The target was a glutamate synthase alpha subunit C-terminal domain-containing protein from a Candidatus Bathyarchaeota archaeon: MQKNAGNRLGASMTGGKIIVSGVVDELMPTFTVDAMKKKTKVDDTFKAEGPFYVFLGDLAENGNGKLFISKANNPQLTKYDKFL

Starting antibody Fv, with heavy (H:) and light (L:) chains each numbered sequentially: VH: QVQLTESGPGLVAPSQSLSITCTVSGFSLTNYMVHWVRQPPGKGLEWLVVILPKGKGVYNSALKSRLSISKDNSKSQVFLKMNSLQTDDTAMYYCARGEVMDYWGQGTTLTVSS VL: DIELTQSPATLSVTPGDSVSLSCRASQSVYKYLHWYQQKSHESPRLLIKYASRLQSGIPSRFSGSGSGTDFTLSINSVETEDFGMYFCQQDYGENLTFGGGTKLEIK

A model of the two together, with the target as the first chain:
């Protein structure tokens, strides 16, 4: 299941998807907020309920990976609303 | 090696517009946001605006009606325009990289004087 | 806007002293509080990010603590190159704001 994440979430990520439904400590500065999504696919039969902040990176690696981070469990991320 | 360099007109008359440029190297503007921050002589720091990697500007709400930010990714340049200048716009103008401003330019002085 | 109040405004110390600089936010900024040093005629220099994380290249005598509304920058055994202005900055709010600064001076 989705768990809490530390301060290296998505480090060196070049692609793919990470879904964090728990608490996130810190995002790396090489991730940028991309979107807000209501749901995201976990597998062919299950979607995780959001809302999620979606971050793109790791940009230092020219990555196209996406981090989906729960808004409800990370109220500090409302700071990113100004960038959406 | 990350560098930011501001350039601007130095002296401008009141009511005119400021145009200043931040030229960057050692990183891509498609990957990092860039801020503009100013500092009046002997005073503190005031955040003006940030431009996101995708090109969206987010403005200090008190100054939004007078500010415009844009960039040219291929030239590694960020452009700030400020309209309706007054003498209290006199300051050092800095650009800085990143969500947390980890690299700053040396600044360019703007004096608004008749 | 989230107001940041720094105290004291001026702190006079002798090299070797240990000091603490205060920054208080008018509302919670969680850990989105950063510290900068600015020496005379220089650009600001990032010292501490996210309240407590030391920026690469910054001496370990600098440390930060706090969360929410009350934050502290500590300098263990001040060195002569440490004199100058110190600013806190938050990026939680709609507008990014800086504190008024603390001047660290010799004496």
């Amino acid at each position: 299941m989705q768990k809490n994440a530390g301060n290296r979430l998505g480090a060196s990520m070049t692609g793919g998807k990470i879904i964090v439904s728990g608490v996130v400590d810190e995002l790396m500065p090489t991730f940028t907020v991309d979107a807000m999504k209501k749901k995201t696919k976990v597998d062919d039969t299950f979607k995780a309920e959001g809302p999620f902040y979606v971050f793109l990176g790791d940009l230092a690696e020219n990555g196209n990976g996406k981090l989906f981070i729960s808004k409800a469990n990370n109220p500090q991320l409302t700071k990113y609303d100004k960038f959406l | 090696q990350v560098q930011l360099t501001e350039s601007g007109p130095g002296l401008v008359a009141p009511s005119q517009s400021l145009s200043i440029t931040c030229t960057v190297s050692g990183f891509s503007l498609t990957n990092y946001m860039v801020h503009w921050v100013r500092q009046p002589p002997g005073k503190g720091l005031e955040w003006l605006v940030v431009i996101l990697p995708k090109g969206k500007g987010v403005y200090n709400s008190a100054l939004k009606s007078r500010l415009s930010i844009s960039k040219d990714n291929s030239k590694s340049q960020v452009f700030l325009k400020m309209n309706s200048l007054q003498t209290d716009d006199t300051a050092m103008y800095y650009c800085a990289r990143g969500e947390v401003m980890d690299y700053w330019g040396q600044g360019t002085t703007l004096t608004v004087s008749s | 806007d989230i107001e940041l109040t720094q105290s004291p405004a001026t702190l006079s110390v002798t090299p070797g002293d240990s000091v603490s600089l205060s920054c208080r936010a008018s509302q919670s900024v969680y850990k989105y509080l950063h510290w900068y040093q600015q020496k005379s005629h220089e650009s600001p220099r990032l010292l501490i990010k996210y309240a407590s994380r030391l920026q690469s290249g910054i001496p370990s005598r600098f440390s930060g603590s706090g969360s929410g509304t009350d934050f502290t920058l500590s300098i263990n055994s001040v060195e002569t190159e440490d004199f100058g202005m110190y600013f806190c900055q938050q990026d939680y709010g709609e507008n990014l704001t800086f504190g008024g600064g603390t001047k660290l001076e010799i004496k």

All structures and effects described here came from a prediction model, and real binding may differ.

The first mutant, L:R53->K, replaced a CDR-L2 arginine that lay against target N7 and formed salt bridges with D25 and E26. It was predicted to bind about as well as the starting design, which remained the running best. Lysine kept only the E26 bridge, suggesting that a positive charge sufficed beside this acidic loop.

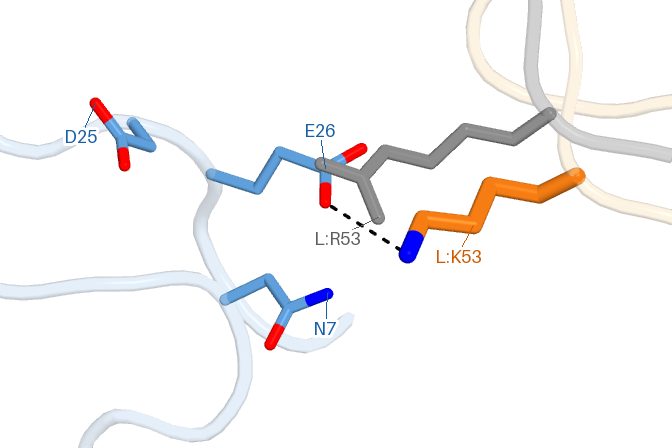
L:R53->K with target N7, D25 and E26, showing the old side chain in gray, the new one in orange and target residues in blue. Only one of the repeated predictions is pictured each time, with dashes for its possible hydrogen bonds; the text goes by what most predictions agree on, which may be fewer bonds.

In CDR-H2, H:K54->R exchanged a lysine paired with D34 on a target strand. Predicted binding was essentially unchanged, and the replacement was set aside. Arginine formed the same salt bridge.

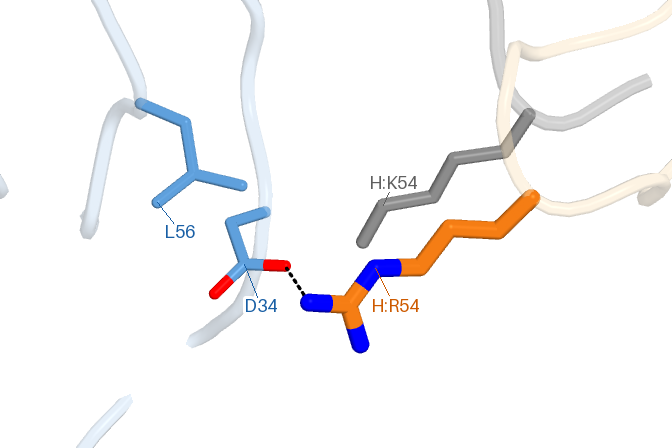
H:K54->R with target D34 and L56.

H:V100->N/L:R53->K altered a CDR-H3 valine with no stable target contact, together with the arginine facing target N7, D25 and E26. The mutant was predicted to bind much like the running best and was not kept. The lysine again paired with target E26, while the asparagine only grazed P29, apparently adding little.

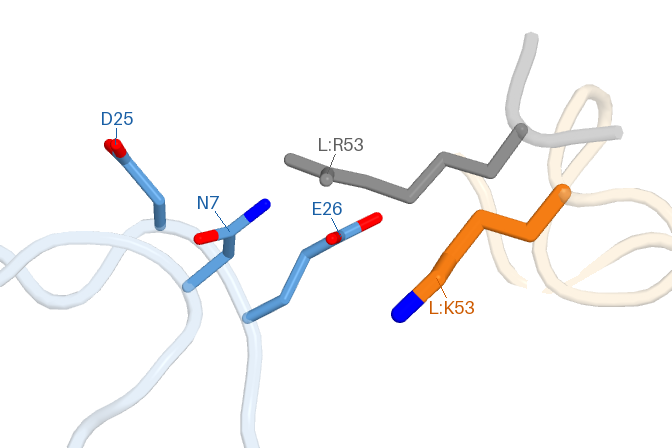
L:R53->K with target N7, D25 and E26.

L:G93->Q added a side chain to a CDR-L3 glycine whose backbone hydrogen-bonded to target K82. Predicted to bind worse, it was discarded. Glutamine lost that bond and scarcely reached K82, although L:E94 gained contact there. The bond may have needed a backbone shape that glycine adopts more easily.

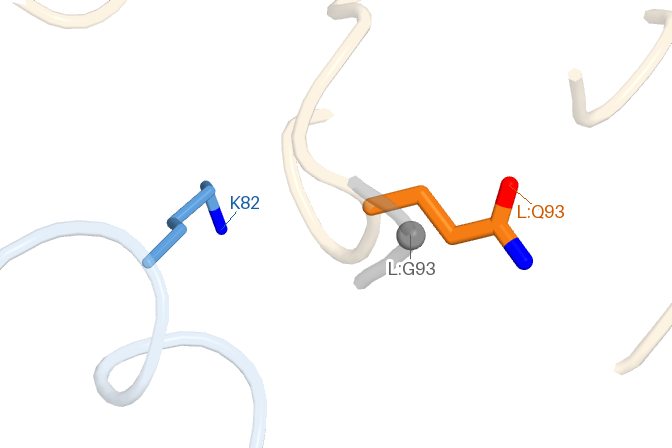
L:G93->Q with target K82.

H:V50->W/H:P53->L enlarged two CDR-H2 residues that only brushed target F83 and T32, respectively. The pair was predicted to bind worse and was dropped. Tryptophan settled against target K82 and F83, and leucine against T32, but H:V58 lost F83. The added bulk may have displaced useful packing, though neither replacement could be singled out.

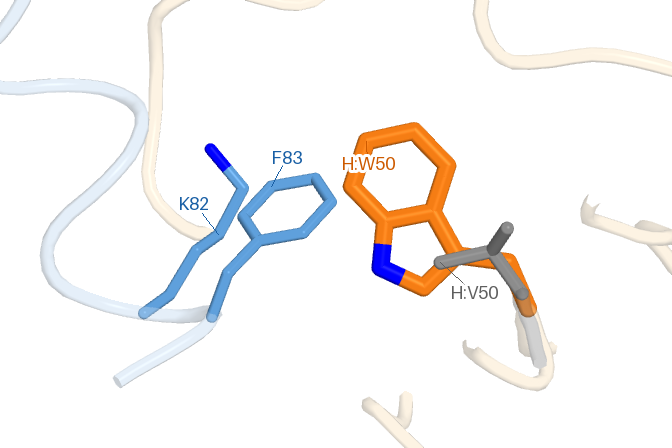
H:V50->W with target K82 and F83.

In CDR-H3, H:E99->Q neutralized a glutamate that formed a salt bridge with target K79 and both packed against and hydrogen-bonded to Y80. This mutant was predicted to bind far worse and was rejected. No reliable binding arrangement emerged, so new contacts could not be assessed. Because glutamine is nearly the same size, the missing charge was the likely cause.

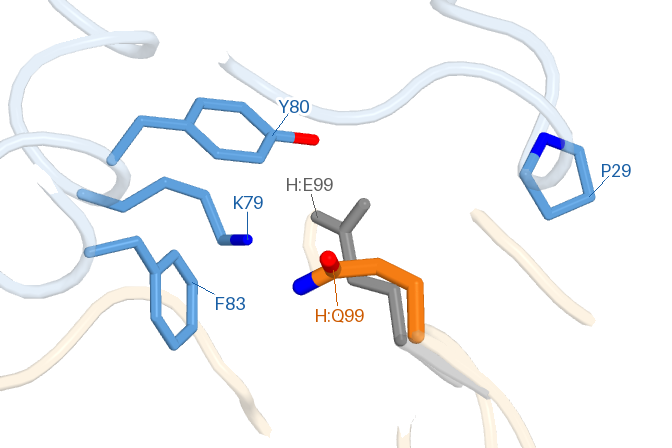
H:E99->Q with target P29, K79, Y80 and F83.

H:Y32->H/H:K56->M changed a CDR-H1 tyrosine lightly touching target P29 and T30, and a CDR-H2 lysine hydrogen-bonded to the backbone of target L84. Predicted binding stayed level, and neither was retained. Histidine made no lasting contact, methionine rested on target F83, and H:K54 bonded to the F83 backbone. Gains and losses probably cancelled.

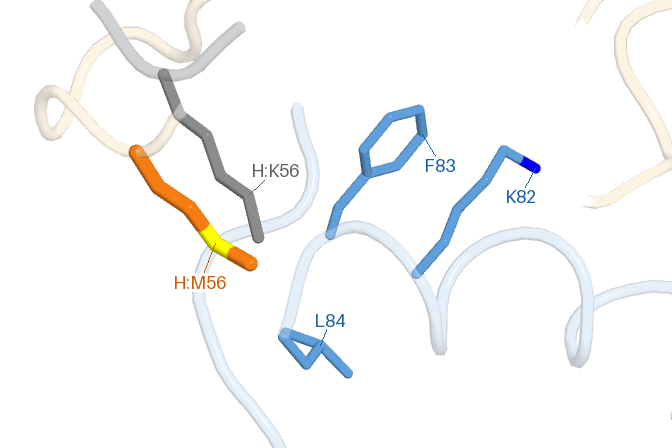
H:K56->M with target K82, F83 and L84.

H:K54->R/L:Y32->L replaced the lysine paired with target D34 and a CDR-L1 tyrosine lying against Q76 and K79 of the target helix. The mutant was predicted to bind better and became the running best. Arginine kept the bridge and reached target L56, while leucine retained K79. H:P53 gained contact with target L59, and H:K56 lost its bond to L84. Since the arginine alone had been neutral, the benefit plausibly came from the smaller leucine or from the combination.

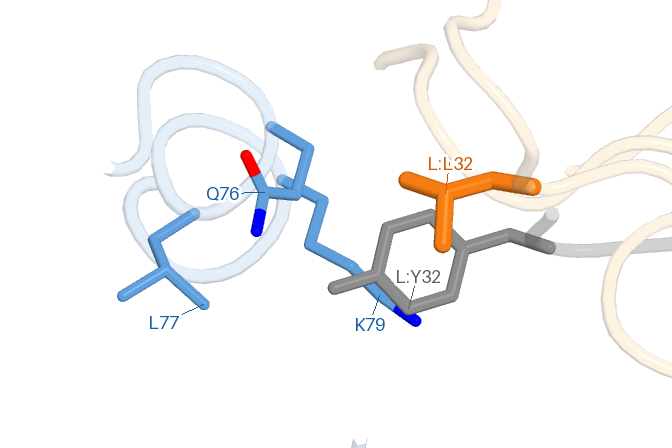
L:Y32->L with target Q76, L77 and K79.

L:Y30->S/L:Y92->F altered a CDR-L1 tyrosine covering target P75 and Q76, and a CDR-L3 tyrosine that touched Q76 and hydrogen-bonded to T78. It was predicted to bind worse, leaving the running best in place. Both new residues made only glancing contacts. Losing one ring and the other's hydroxyl probably loosened the hold on the helix, despite new bonds elsewhere to the target backbone at D25 and L84.

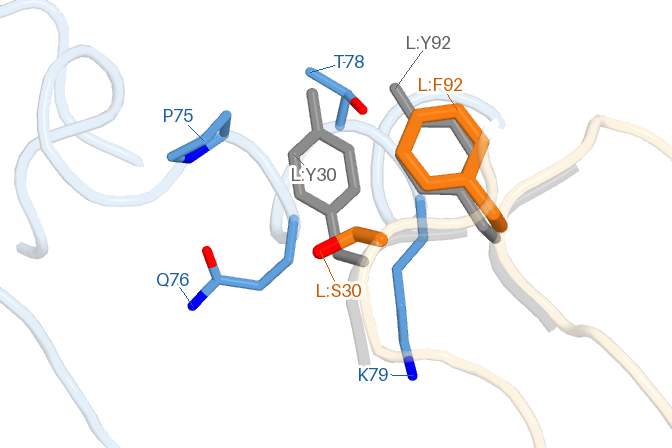
L:Y30->S/L:Y92->F with target P75, Q76, T78 and K79.

H:N31->S/L:R53->K replaced a CDR-H1 asparagine resting on target L59 and the arginine that now bridged only to target E26. The pair was predicted to bind better, and both were carried forward. Serine added a hydrogen bond to the target L59 backbone, lysine bridged both D25 and E26, and H:R54 bonded to the target V33 backbone. The lysine's earlier neutrality hinted that serine's short polar side chain suited this loop, but serine was not tested alone.

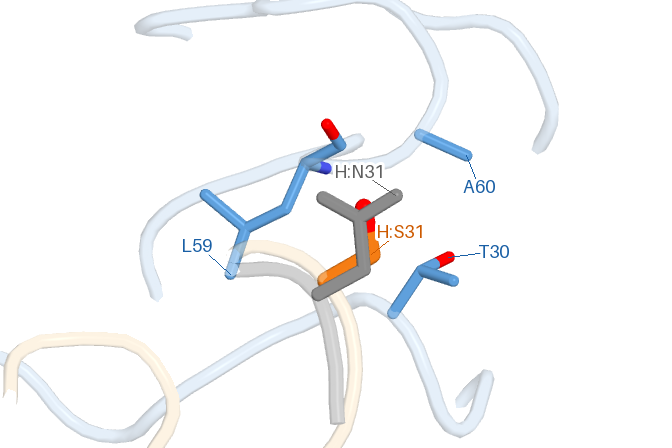
H:N31->S with target T30, L59 and A60.

H:V58->I/L:Y30->T changed a CDR-H2 valine contacting target K82 and F83, and the tyrosine over target P75 and Q76. This combination was predicted to bind worse and was dropped. Isoleucine preserved the valine's contacts, but threonine reached only Q76. L:D91 and L:Y92 lost their hydrogen bonds to target K82 and T78. As with serine at L:30, removing the ring may have unsettled the light chain on the helix, though isoleucine could have contributed.

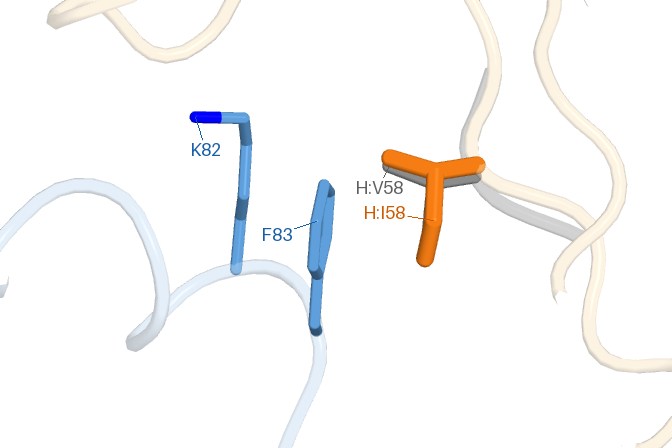
H:V58->I with target K82 and F83.

H:E99->Q/L:Y50->A removed the glutamate engaging target K79 and Y80, along with a CDR-L2 tyrosine lying against target E26. Predicted to bind worse, the mutant was not kept. Glutamine still touched Y80 but made neither the salt bridge nor the hydrogen bond, and alanine had no stable contact. The result agreed with the earlier effect of neutralizing H:E99, leaving alanine's share unresolved.

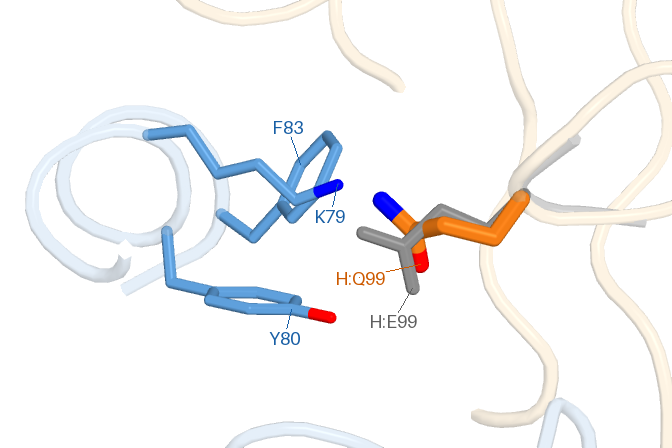
H:E99->Q with target K79, Y80 and F83.

H:P53->L replaced the CDR-H2 proline, which by now sat against target T32 and L59. It was predicted to bind worse, and the running best stood. Leucine kept only L59, while H:S31 lost its hold on that residue and H:Y32 lost target T30. The branched hydrophobic side chain apparently disturbed neighboring CDR-H1.

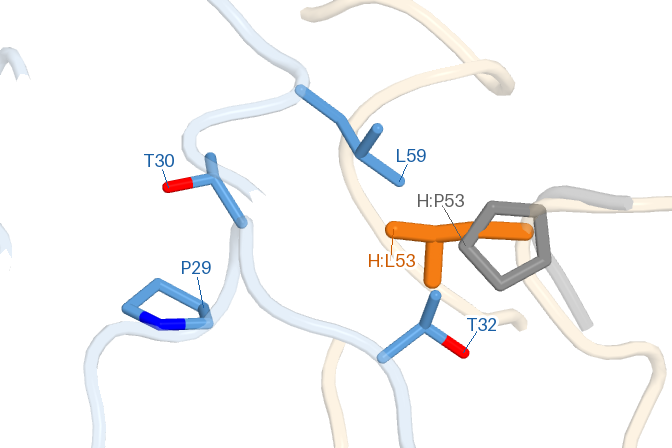
H:P53->L with target P29, T30, T32 and L59.

In CDR-L3, L:D91->F/L:G93->H changed two residues whose backbones bonded to target K82, the aspartate also forming a salt bridge with K79. The mutant was predicted to bind worse and was discarded. Phenylalanine kept its backbone bond and lay against target K82 and F83, whereas histidine traded its bond for contact with T78. The added packing probably could not offset losing the charge, the glycine or both.

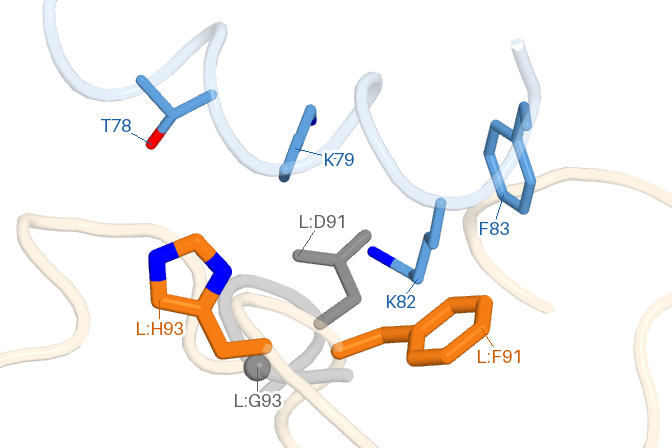
L:D91->F/L:G93->H with target T78, K79, K82 and F83.

H:P53->F/L:L32->F put aromatic rings in place of the proline on target T32 and L59 and the leucine then touching target Q76 and K79. The pair was predicted to bind worse and was rejected. Both rings preserved those contacts, and H:F53 added target F31. However, H:Y32 lost target P29 and H:R54 lost its bond to V33. Crowding around H:53 was plausible, although the two effects were not separated.

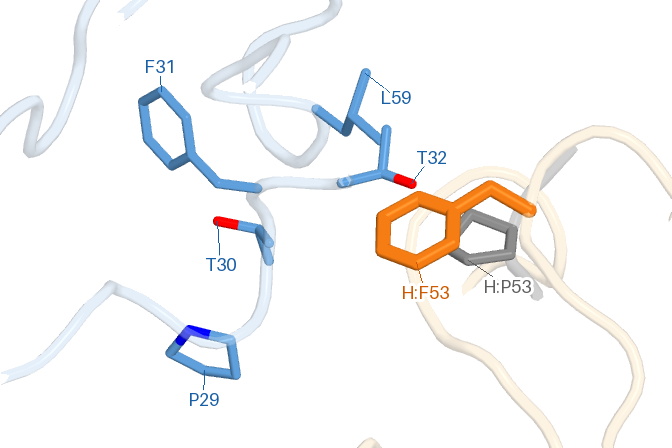
H:P53->F with target P29, T30, F31, T32 and L59.

H:P53->Q substituted a polar side chain for the same proline against target T32 and L59. This mutant was predicted to bind better and became the running best. Glutamine kept both contacts and hydrogen-bonded to target T32 and the backbones of P29 and F31, although H:S31 packed less closely on L59. Its flexible amide probably satisfied polar groups that leucine and phenylalanine could only cover.

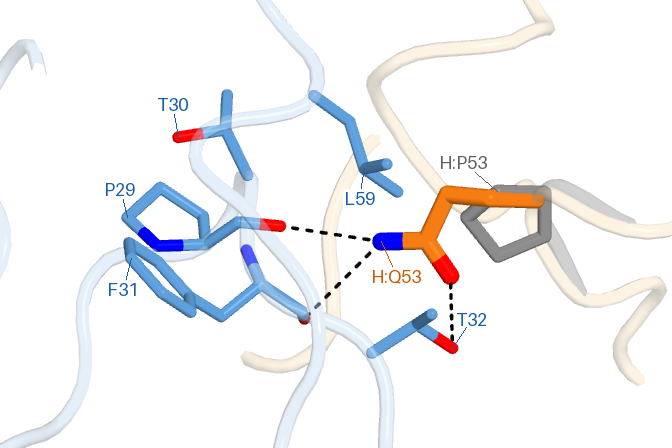
H:P53->Q with target P29, T30, F31, T32 and L59.

The best design overall carried H:N31->S/H:P53->Q/H:K54->R/L:Y32->L/L:R53->K. It had a confidently modelled interface and was predicted to bind far better than the starting design.

Final sequence: VH: QVQLTESGPGLVAPSQSLSITCTVSGFSLTSYMVHWVRQPPGKGLEWLVVILQRGKGVYNSALKSRLSISKDNSKSQVFLKMNSLQTDDTAMYYCARGEVMDYWGQGTTLTVSS VL: DIELTQSPATLSVTPGDSVSLSCRASQSVYKLLHWYQQKSHESPRLLIKYASKLQSGIPSRFSGSGSGTDFTLSINSVETEDFGMYFCQQDYGENLTFGGGTKLEIK

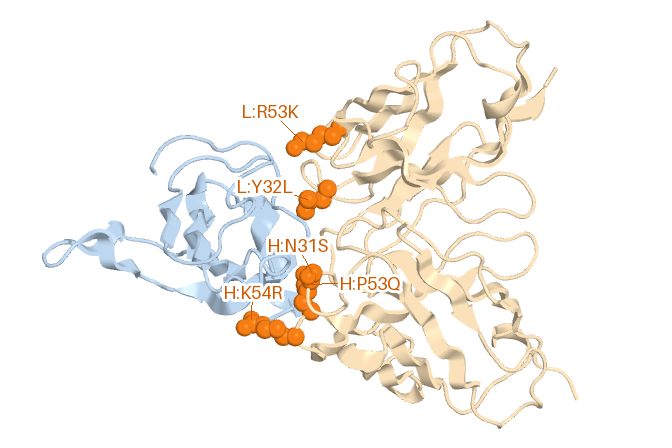
The final complex, with the target in pale blue, the binder in pale orange and side chains differing from the start as orange spheres.

Against the target helix, the predictions favored acidic side chains facing K79, most clearly H:E99 and probably L:D91. Around them, the preferred design had tyrosines at L:30 and L:92, leucine at L:32 and glycine at L:93, with hydrophobic H:L52 and H:V58 against target F83. Acidic target sites were matched by positive charges, with H:R54 at D34, L:K53 at D25 and E26, and framework L:K49 at E26. Near target P29 to T32 and L59, the predictions favored polar side chains able to bond to the backbone, namely glutamine at H:53 and probably serine at H:31. They disfavored neutralizing the partners of target K79, adding a large side chain at L:93 and placing bulky hydrophobic residues at H:53. Shrinking L:Y30 also appeared unfavorable, though it was only tested alongside other replacements.